The target was a DUF7344 domain-containing protein from Haladaptatus.

Target sequence: MVGEAMTNSETPTETGISTAAPSTRDLSNVFDALQRPERRTVLSFLHECDADTIELDELGAHVSSRLTGTDETLVRSMLHHHHLPKLADYGFIDYDRTTLVIRPCADVDELLPLFVE

Starting minibinder: SRFEEFLESRRGMRLFLRAFLRLVLFDNEENRRFYERNRERFERLERLVEEGEDLDEARRRFSELFREFLRFLFN

Here is the predicted structure of the unmutated complex.
């Protein structure tokens, strides 16, 4: 009466997923990134600029100009300490906290086609 | 794109729809307004993803609704 009690361990998950459907975690990161207008404005600007790199001061000026009633100094601080690190952790950007330079990652381009048109 | 790849299977659409509903229902009042204005479309999409036999229709409606939501968020 012994049977099948033993194997049915978790199957190995795939690796090298960048060419397959994104994982549930990737979906959560995308939607979390979309929850804040500051982060949405950053992503939109990266799409519009089509630049290899952007400096924090340039990004801060843009974001503050789009968010009515927001102090540019406060926006810059929140980007540096909160929003850019979060976007970097999610893989949308590469943010160098020493040089204050932002580089869009390929994942941003994947999100951007969904905005266009 | 990678996000459209989720829409190629019923399982992917279920995962994506769960995340989508979480954002529109539980994030903030503006997102909830988008849900309420489009309630019938969300309910139809849920039925198609869970029970429908026509995955192409589900994919088309899903892509359309999600694209409209992105425009809502970025406008």
């Amino acid at each position: 009466m012994v049977g099948e009690a033993m194997t049915n361990s978790e199957t190995p998950t795939e690796t090298g997923i960048s060419t397959a459907a994104p994982s549930t975690r990737d979906l959560s990161n995308v939607f979390d990134a979309l929850q804040r207008p500051e982060r949405r404005t950053v992503l939109s600007f990266l799409h519009e600029c089509d630049a290899d790199t952007i400096e924090l001061d340039e990004l801060g000026a843009h974001v503050s100009s789009r968010l009515t009633g927001t102090d540019e100094t406060l926006v810059r601080s929140m980007l540096h300490h909160h929003h850019l690190p979060k976007l970097a952790d999610y893989g949308f950007i590469d943010y160098d906290r020493t040089t204050l330079v932002i580089r869009p990652c390929a994942d941003v381009d994947e999100l951007l086609p969904l905005f266009v048109e | 794109s990678r996000f459209e790849e989720f829409l190629e299977s019923r399982r992917g659409m279920r995962l994506f729809l769960r995340a989508f509903l979480r954002l529109v229902l539980f994030d903030n009042e503006e997102n909830r307004r988008f849900y309420e204005r489009n309630r019938e479309r969300f309910e139809r999409l849920e039925r198609l993803v869970e029970e429908g036999e026509d995955l192409d229709e589900a994919r088309r409606r899903f892509s359309e609704l999600f694209r409209e939501f992105l425009r809502f968020l970025f406008n």

All structures and binding outcomes here were computed, and none was measured by experiment.

Trial 1 put leucine in place of Phe6, a residue in the binder's first helix that lay against target Pro22 and Leu27. With leucine introduced, predicted affinity held steady, and the starting design remained the template, the best design so far. Leu6 kept both contacts and added target Ala21, while binder Arg2 lost its salt bridge to target Asp107. An aliphatic side chain apparently served this nonpolar patch about as well as a ring.

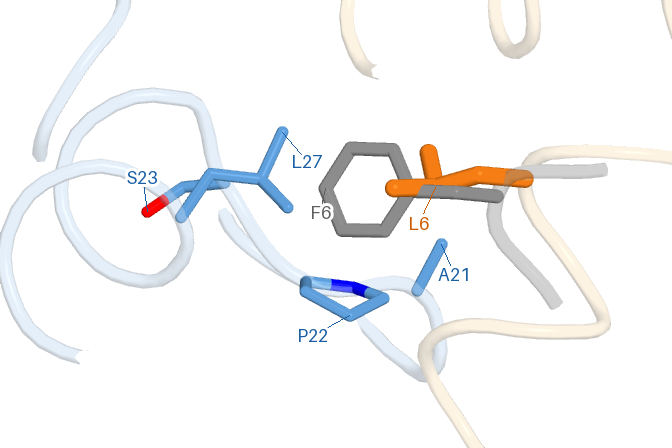
Leucine (orange) in place of Phe6 (gray), with target Ala21, Pro22, Ser23 and Leu27 in blue. Each close-up shows one of several predicted models, with close polar atoms joined by dashes; the text counts only contacts that most of the models share.

Trial 2 put methionine in place of Phe20, which grazed target Phe31 from helix 2. The mutant was expected to bind much as the template did and was not kept. Met20 made the same glancing contact, and binder Leu73 slipped off target Leu34. Such marginal packing probably left little to lose at position 20.

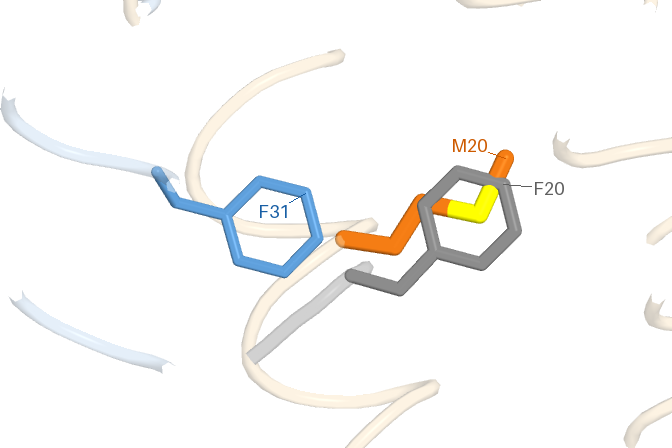
Methionine in place of Phe20, with target Phe31.

Trial 3 tested tyrosine in place of Phe3, which rested against target Val30, Glu110 and Leu111 from helix 1. In the prediction, tyrosine appeared to have little effect on binding, so the template stood. Tyr3 lay on target Pro113 instead, and binder Leu73 again left target Leu34. The new packing may have offset what was lost.

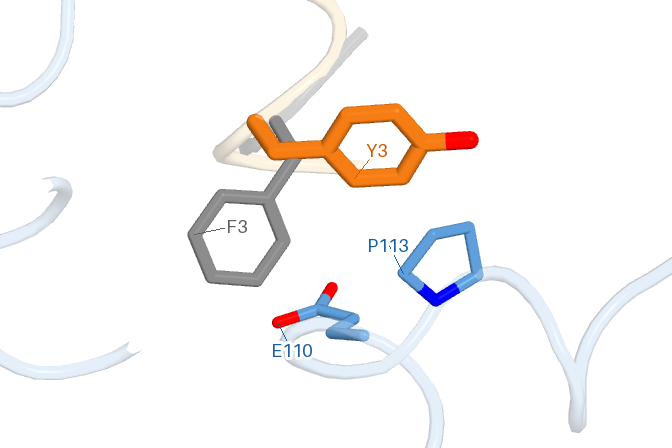
Tyrosine in place of Phe3, overlaid in the new pose, with target Glu110 and Pro113.

Trial 4 put phenylalanine in place of Leu23, a helix 2 residue in contact with target Phe31. Carrying phenylalanine, the binder was greatly improved in predicted binding and became the template. Phe23 covered target Phe31, Leu34 and Gln35, suggesting that the broad ring filled a surface leucine had only partly reached. Binder Leu15 and Phe20 settled against target Thr24 and Phe31, respectively. Binder Phe3 left target Val30 but gained a backbone hydrogen bond with target Glu110, and binder Arg2 lost its salt bridge.

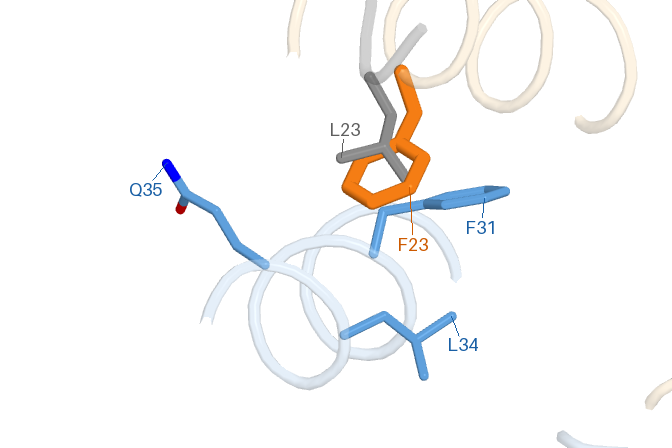
Phenylalanine in place of Leu23, with target Phe31, Leu34 and Gln35.

Trial 5 combined isoleucine in place of Phe3, valine in place of Phe16 and tryptophan in place of Phe23. On the target, Phe3 had met Glu110 and Pro113, Phe16 had touched Leu27 and Phe31, and Phe23 had covered Phe31, Leu34 and Gln35. The computed result was severely impaired binding, and the set was dropped. No reliable bound arrangement emerged. Removing two rings while enlarging another may have spoiled the fit, but no single substitution could be blamed.

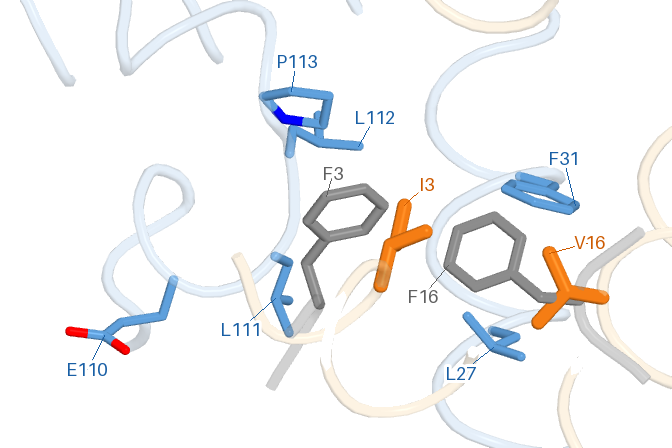
Isoleucine in place of Phe3 and valine in place of Phe16, with target residues including Leu27, Phe31, Glu110 and Pro113.

Trial 6 put serine in place of Asp27, which brushed target Gln35 from helix 2. With serine introduced, predicted affinity rose, and the substitution was carried forward. Ser27 touched the same residue just as lightly, so the contacts did not explain the gain. One possibility was that a small neutral group cost less to desolvate than a carboxylate.

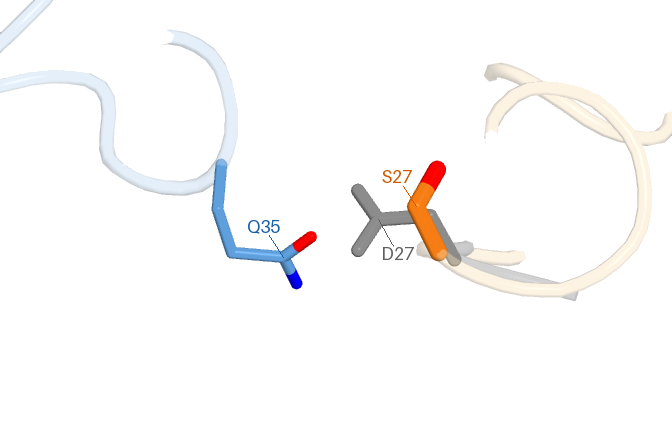
Serine in place of Asp27, with target Gln35.

Trial 7 tested tyrosine in place of Gly12, a helix 2 residue just within reach of target Pro22. The mutant was expected to bind less avidly than the template and was set aside. Tyr12 and binder Glu5 both pressed against that proline, but binder Leu73 lost its backbone hydrogen bond to target Arg40. The local packing may have come at a cost elsewhere.

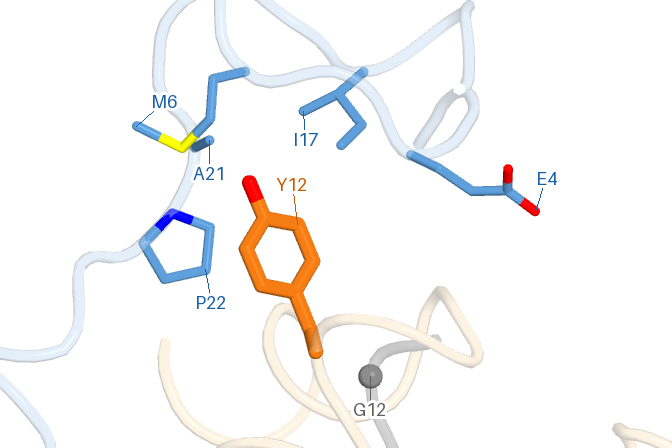
Tyrosine in place of Gly12, with target residues including Ala21 and Pro22.

Trial 8 put methionine in place of Arg67, which skimmed target Val116 from helix 4. Methionine appeared to impair modelled binding sharply, and arginine stayed. Met67 found no stable partner, the binder shifted, and target Glu110 lost its packing with binder Arg2 and its hydrogen bond with binder Phe3. The positive charge may have helped orient the binder near the target's acidic C-terminal end.

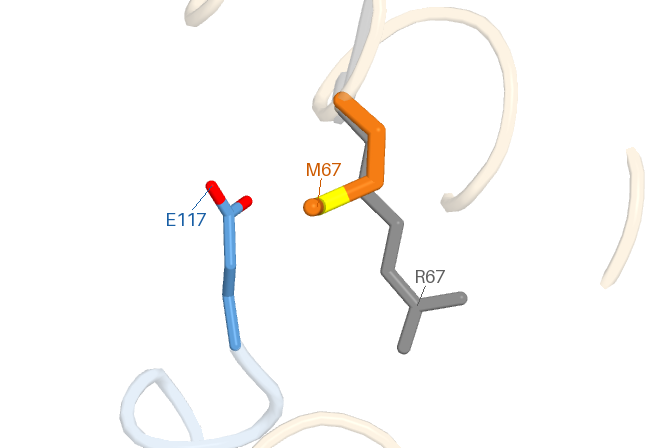
Methionine in place of Arg67, overlaid in the new pose, with target Glu117.

Trial 9 put phenylalanine in place of Ala19, which nestled against target Leu27 and Phe31 from helix 2. Carrying this ring, the binder was predicted to bind far more weakly than the template, so alanine remained. The variant could not be placed on the target with confidence. Probably a space suited to a methyl group could not hold a ring, however hydrophobic the surroundings.

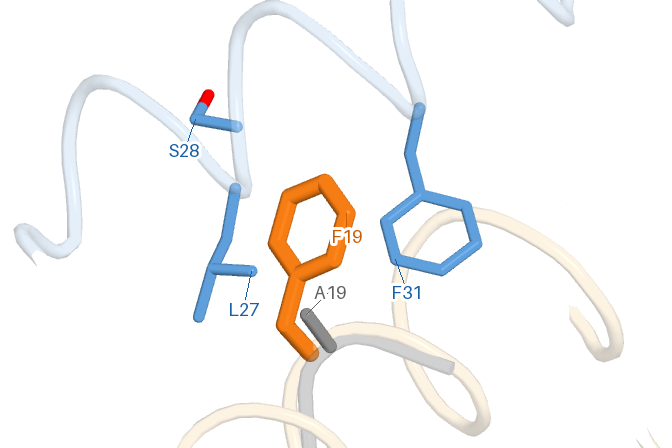
Phenylalanine in place of Ala19, overlaid on the earlier pose, with target Leu27, Ser28 and Phe31.

Trial 10 tested methionine in place of Phe23, the ring lying across target Phe31, Leu34 and Gln35. The prediction for methionine was impaired binding, and phenylalanine was retained. Met23 reached the same residues, so the difference probably lay in the quality of packing: a flexible chain offers less flat surface and gives up more freedom on binding.

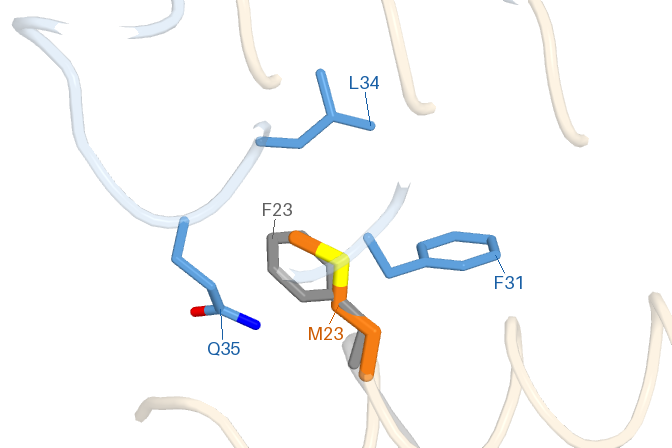
Methionine in place of Phe23, with target Phe31, Leu34 and Gln35.

Trial 11 put valine in place of Leu15, a helix 2 residue in light contact with target Pro22, Thr24 and Leu27. With valine introduced, computed affinity stayed about level, and the template was kept. Val15 still brushed the latter two, and binder Phe6 gained contact with target Leu111. This edge position seemed to tolerate a shorter side chain.

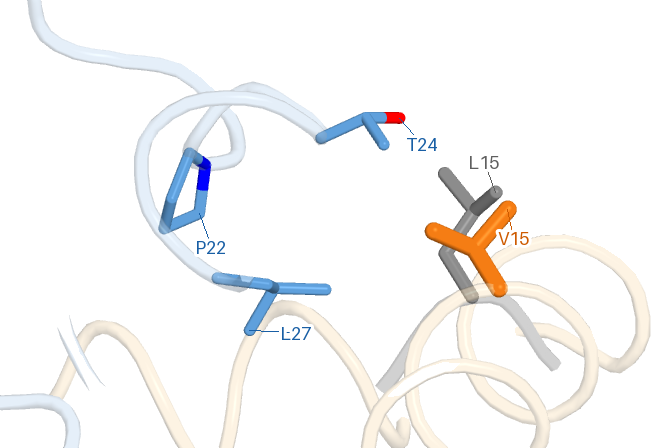
Valine in place of Leu15, with target Pro22, Thr24 and Leu27.

Trial 12 put glutamine in place of Arg2, which lay against target Glu110 and Leu111 and hydrogen-bonded to the former through its backbone. The mutant was expected to bind about as well as the template and was not adopted. Gln2 kept all but the packing against the glutamate, and binder Leu70 reached target Leu112. Backbone bonds need no particular side chain, which likely explained the tolerance.

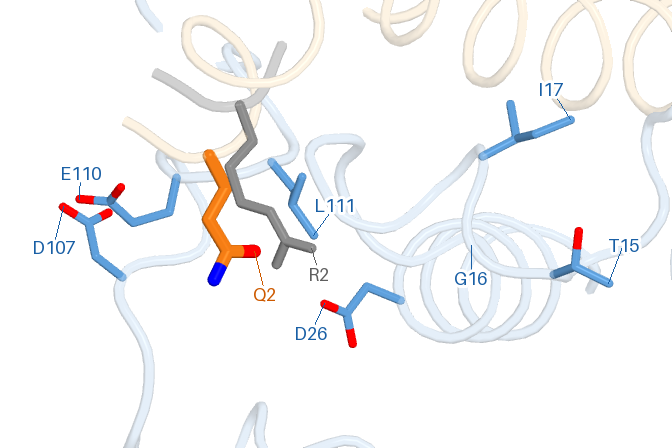
Glutamine in place of Arg2, with target residues including Asp107, Glu110 and Leu111.

Trial 13 tested tryptophan in place of Phe66, which met target Phe31 and Pro113 from helix 4. Tryptophan appeared to leave predicted binding essentially unchanged, and the template stood. Trp66 held on to target Phe31 alone, hinting that this aromatic pairing mattered more than the proline contact.

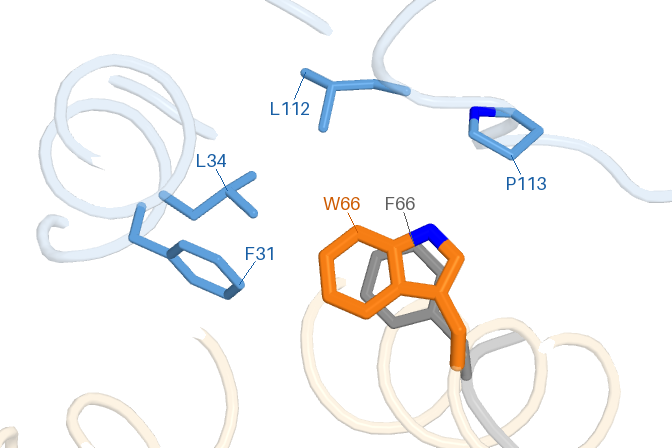
Tryptophan in place of Phe66, with target Phe31, Leu34, Leu112 and Pro113.

Trial 14 combined arginine in place of Phe23, asparagine in place of Ser27 and arginine in place of Phe66. On the target, Phe23 had covered Phe31, Leu34 and Gln35, Ser27 had grazed Gln35, and Phe66 had met Phe31 and Pro113. Carrying all three, the binder was greatly impaired in modelled binding, and none was kept. Its position on the target became uncertain. Burying charges against a nonpolar patch was a plausible cause, although the substitutions were not tested separately.

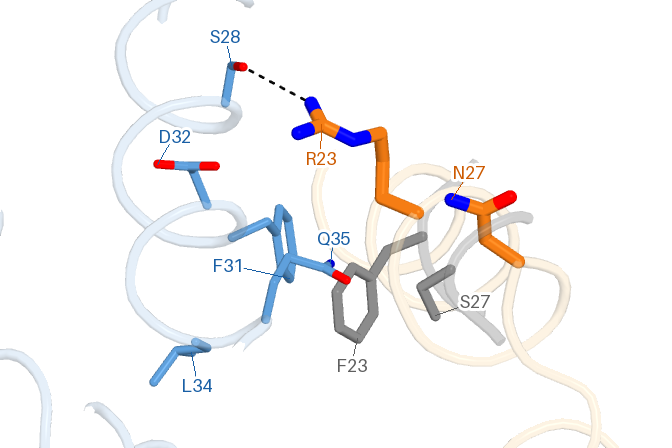
Arginine in place of Phe23 and asparagine in place of Ser27, with target residues including Phe31, Leu34 and Gln35.

Trial 15 put tryptophan in place of Leu73, a helix 4 residue that touched target Leu34 and Arg40 and made a backbone hydrogen bond to the latter. The computed outcome was much weaker binding, so leucine stayed. Trp73 kept those interactions and added target Phe31, but binder Phe16 lost that residue, and binder Phe23 and Phe74 both lost target Leu34. The bulky indole seemed to crowd out its neighbours.

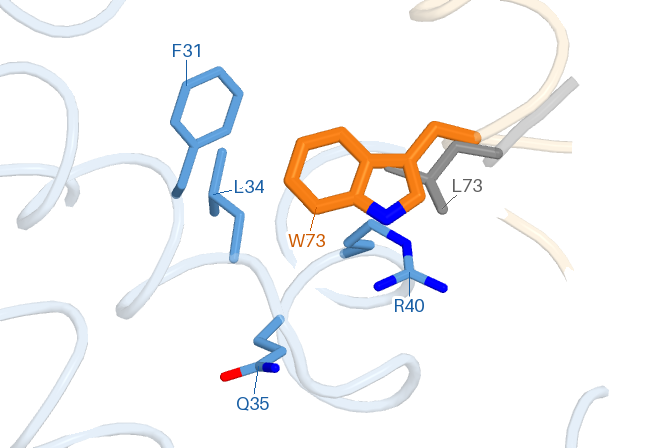
Tryptophan in place of Leu73, with target Phe31, Leu34, Gln35 and Arg40.

Trial 16 tested methionine in place of Arg11, which only just reached target Pro22 from helix 2. With methionine introduced, predicted affinity fell steeply, and the substitution was discarded. No dependable model of the complex resulted, and the faint original contact did not account for so large a loss.

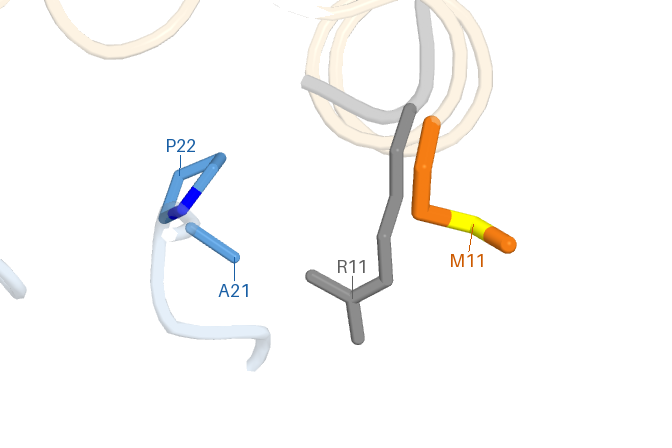
Methionine in place of Arg11, overlaid on the earlier pose, with target Ala21 and Pro22.

Trial 17 combined tryptophan in place of Arg2, tyrosine in place of Phe6 and phenylalanine in place of Gly12. On the target, Arg2 had engaged Glu110 and Leu111, Phe6 had rested on Pro22 and Leu27, and Gly12 had skimmed Pro22. The mutant was expected to bind more avidly than the template and replaced it.

In a shifted pose, Trp2 lay against target Leu27, Val30 and Glu110, keeping a backbone hydrogen bond to the glutamate. Tyr6 retained the old packing and hydrogen-bonded to the backbone of target Ser23 and Thr24, while Phe12 covered target Ala21 and Pro22. Binder Phe74 gained target Phe115, and binder Phe3 lost its bond to target Glu110. Added nonpolar burial and a well-placed hydroxyl may both have helped, but no substitution could be credited alone, particularly as tyrosine by itself at position 12 had been unfavorable.

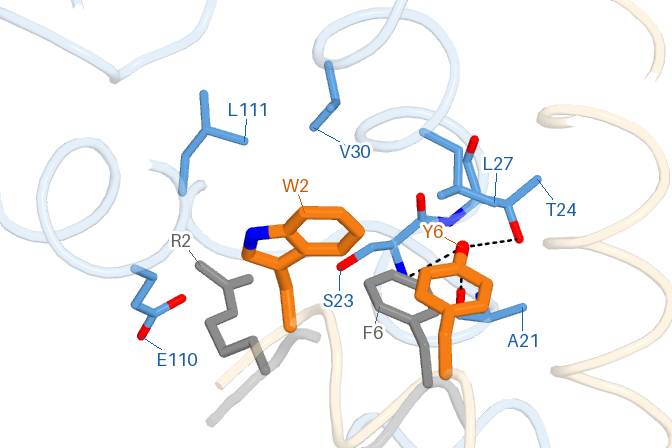
Tryptophan in place of Arg2 and tyrosine in place of Phe6, overlaid in the new pose, with target residues including Ser23, Thr24, Leu27, Val30 and Glu110.

Trial 18 put methionine in place of Phe66, which now sat against target Phe31 and Leu114. Methionine appeared to impair computed binding severely and was not kept. Met66 merely grazed target Phe31, the binder moved, and its Phe23 lost target Leu34. Given the earlier tolerance of tryptophan, this position seemed to need an aromatic ring.

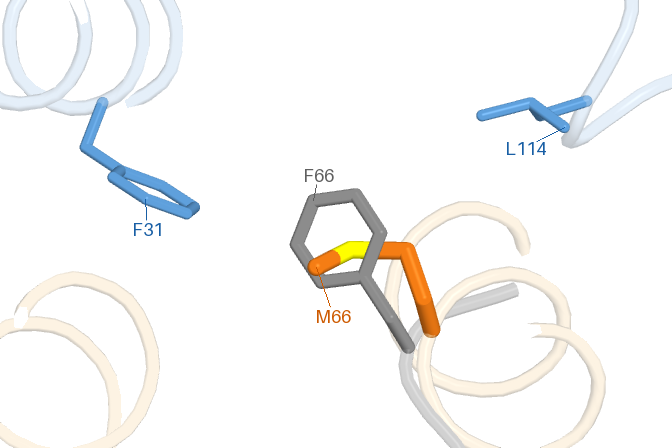
Methionine in place of Phe66, with target Phe31 and Leu114.

Trial 19 tested arginine in place of Glu5, which brushed target Pro22 from helix 1. Carrying arginine, the binder was about unchanged in predicted binding, so the template stood. Arg5 hydrogen-bonded to the backbone of target Ser18, Thr19 and Ala20 and lay against the latter two, while the pose shifted and binder Phe12 lost target Ala21. The cost of ordering a probably flexible segment may have cancelled the benefit of the new bonds.

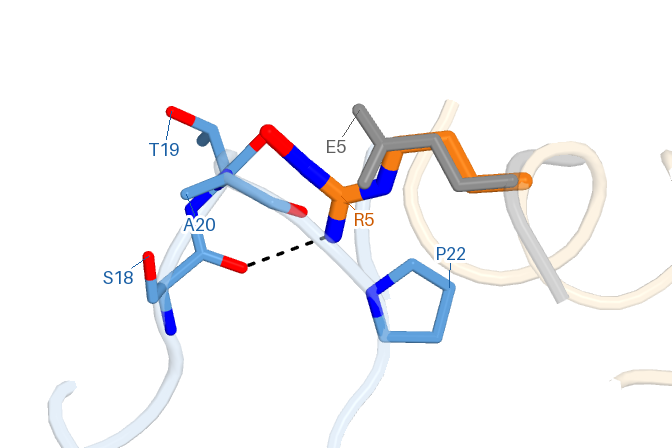
Arginine in place of Glu5, with target Ser18, Thr19, Ala20 and Pro22.

The best design came from trial 17. It carried Trp2, Tyr6, Phe12, Phe23 and Ser27, had a confidently modelled interface, and was predicted to bind far better than the start.

Final sequence: SWFEEYLESRRFMRLFLRAFLRFVLFSNEENRRFYERNRERFERLERLVEEGEDLDEARRRFSELFREFLRFLFN

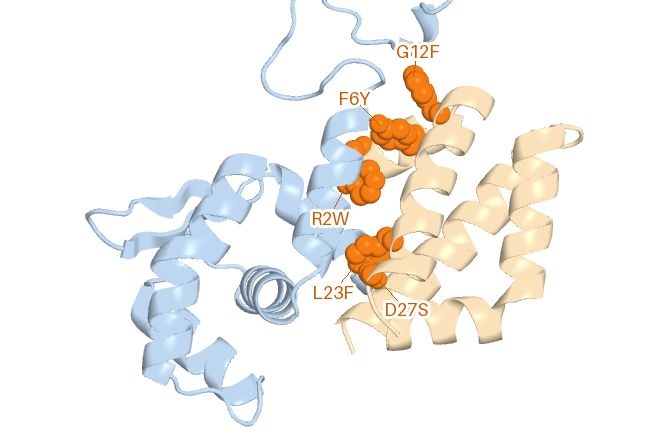
The final complex, with the target pale blue, the binder pale orange and the side chains that differ from the start as orange spheres.

The predictions favored a closely fitted hydrophobic face over target Leu27, Phe31 and Leu34. On the binder, that meant aromatic rings at 16, 23 and 66, a small residue at 19 and leucine at 73, with Phe3, Leu70 and Phe74 extending the face to target Leu114 and Phe115. Binder Trp2, Tyr6 and Phe12 were favored as a group, covering the target from Ala21 to Val30. At the binder's rim, serine was preferred to aspartate at 27, and arginine to methionine at 11 and 67, with Arg67 ending in a salt bridge to target Glu117. The predictions argued against bulky rings at binder positions 19 and 73, methionine at 23 or 66, tyrosine alone at 12 and, less certainly, charged side chains against target Phe31.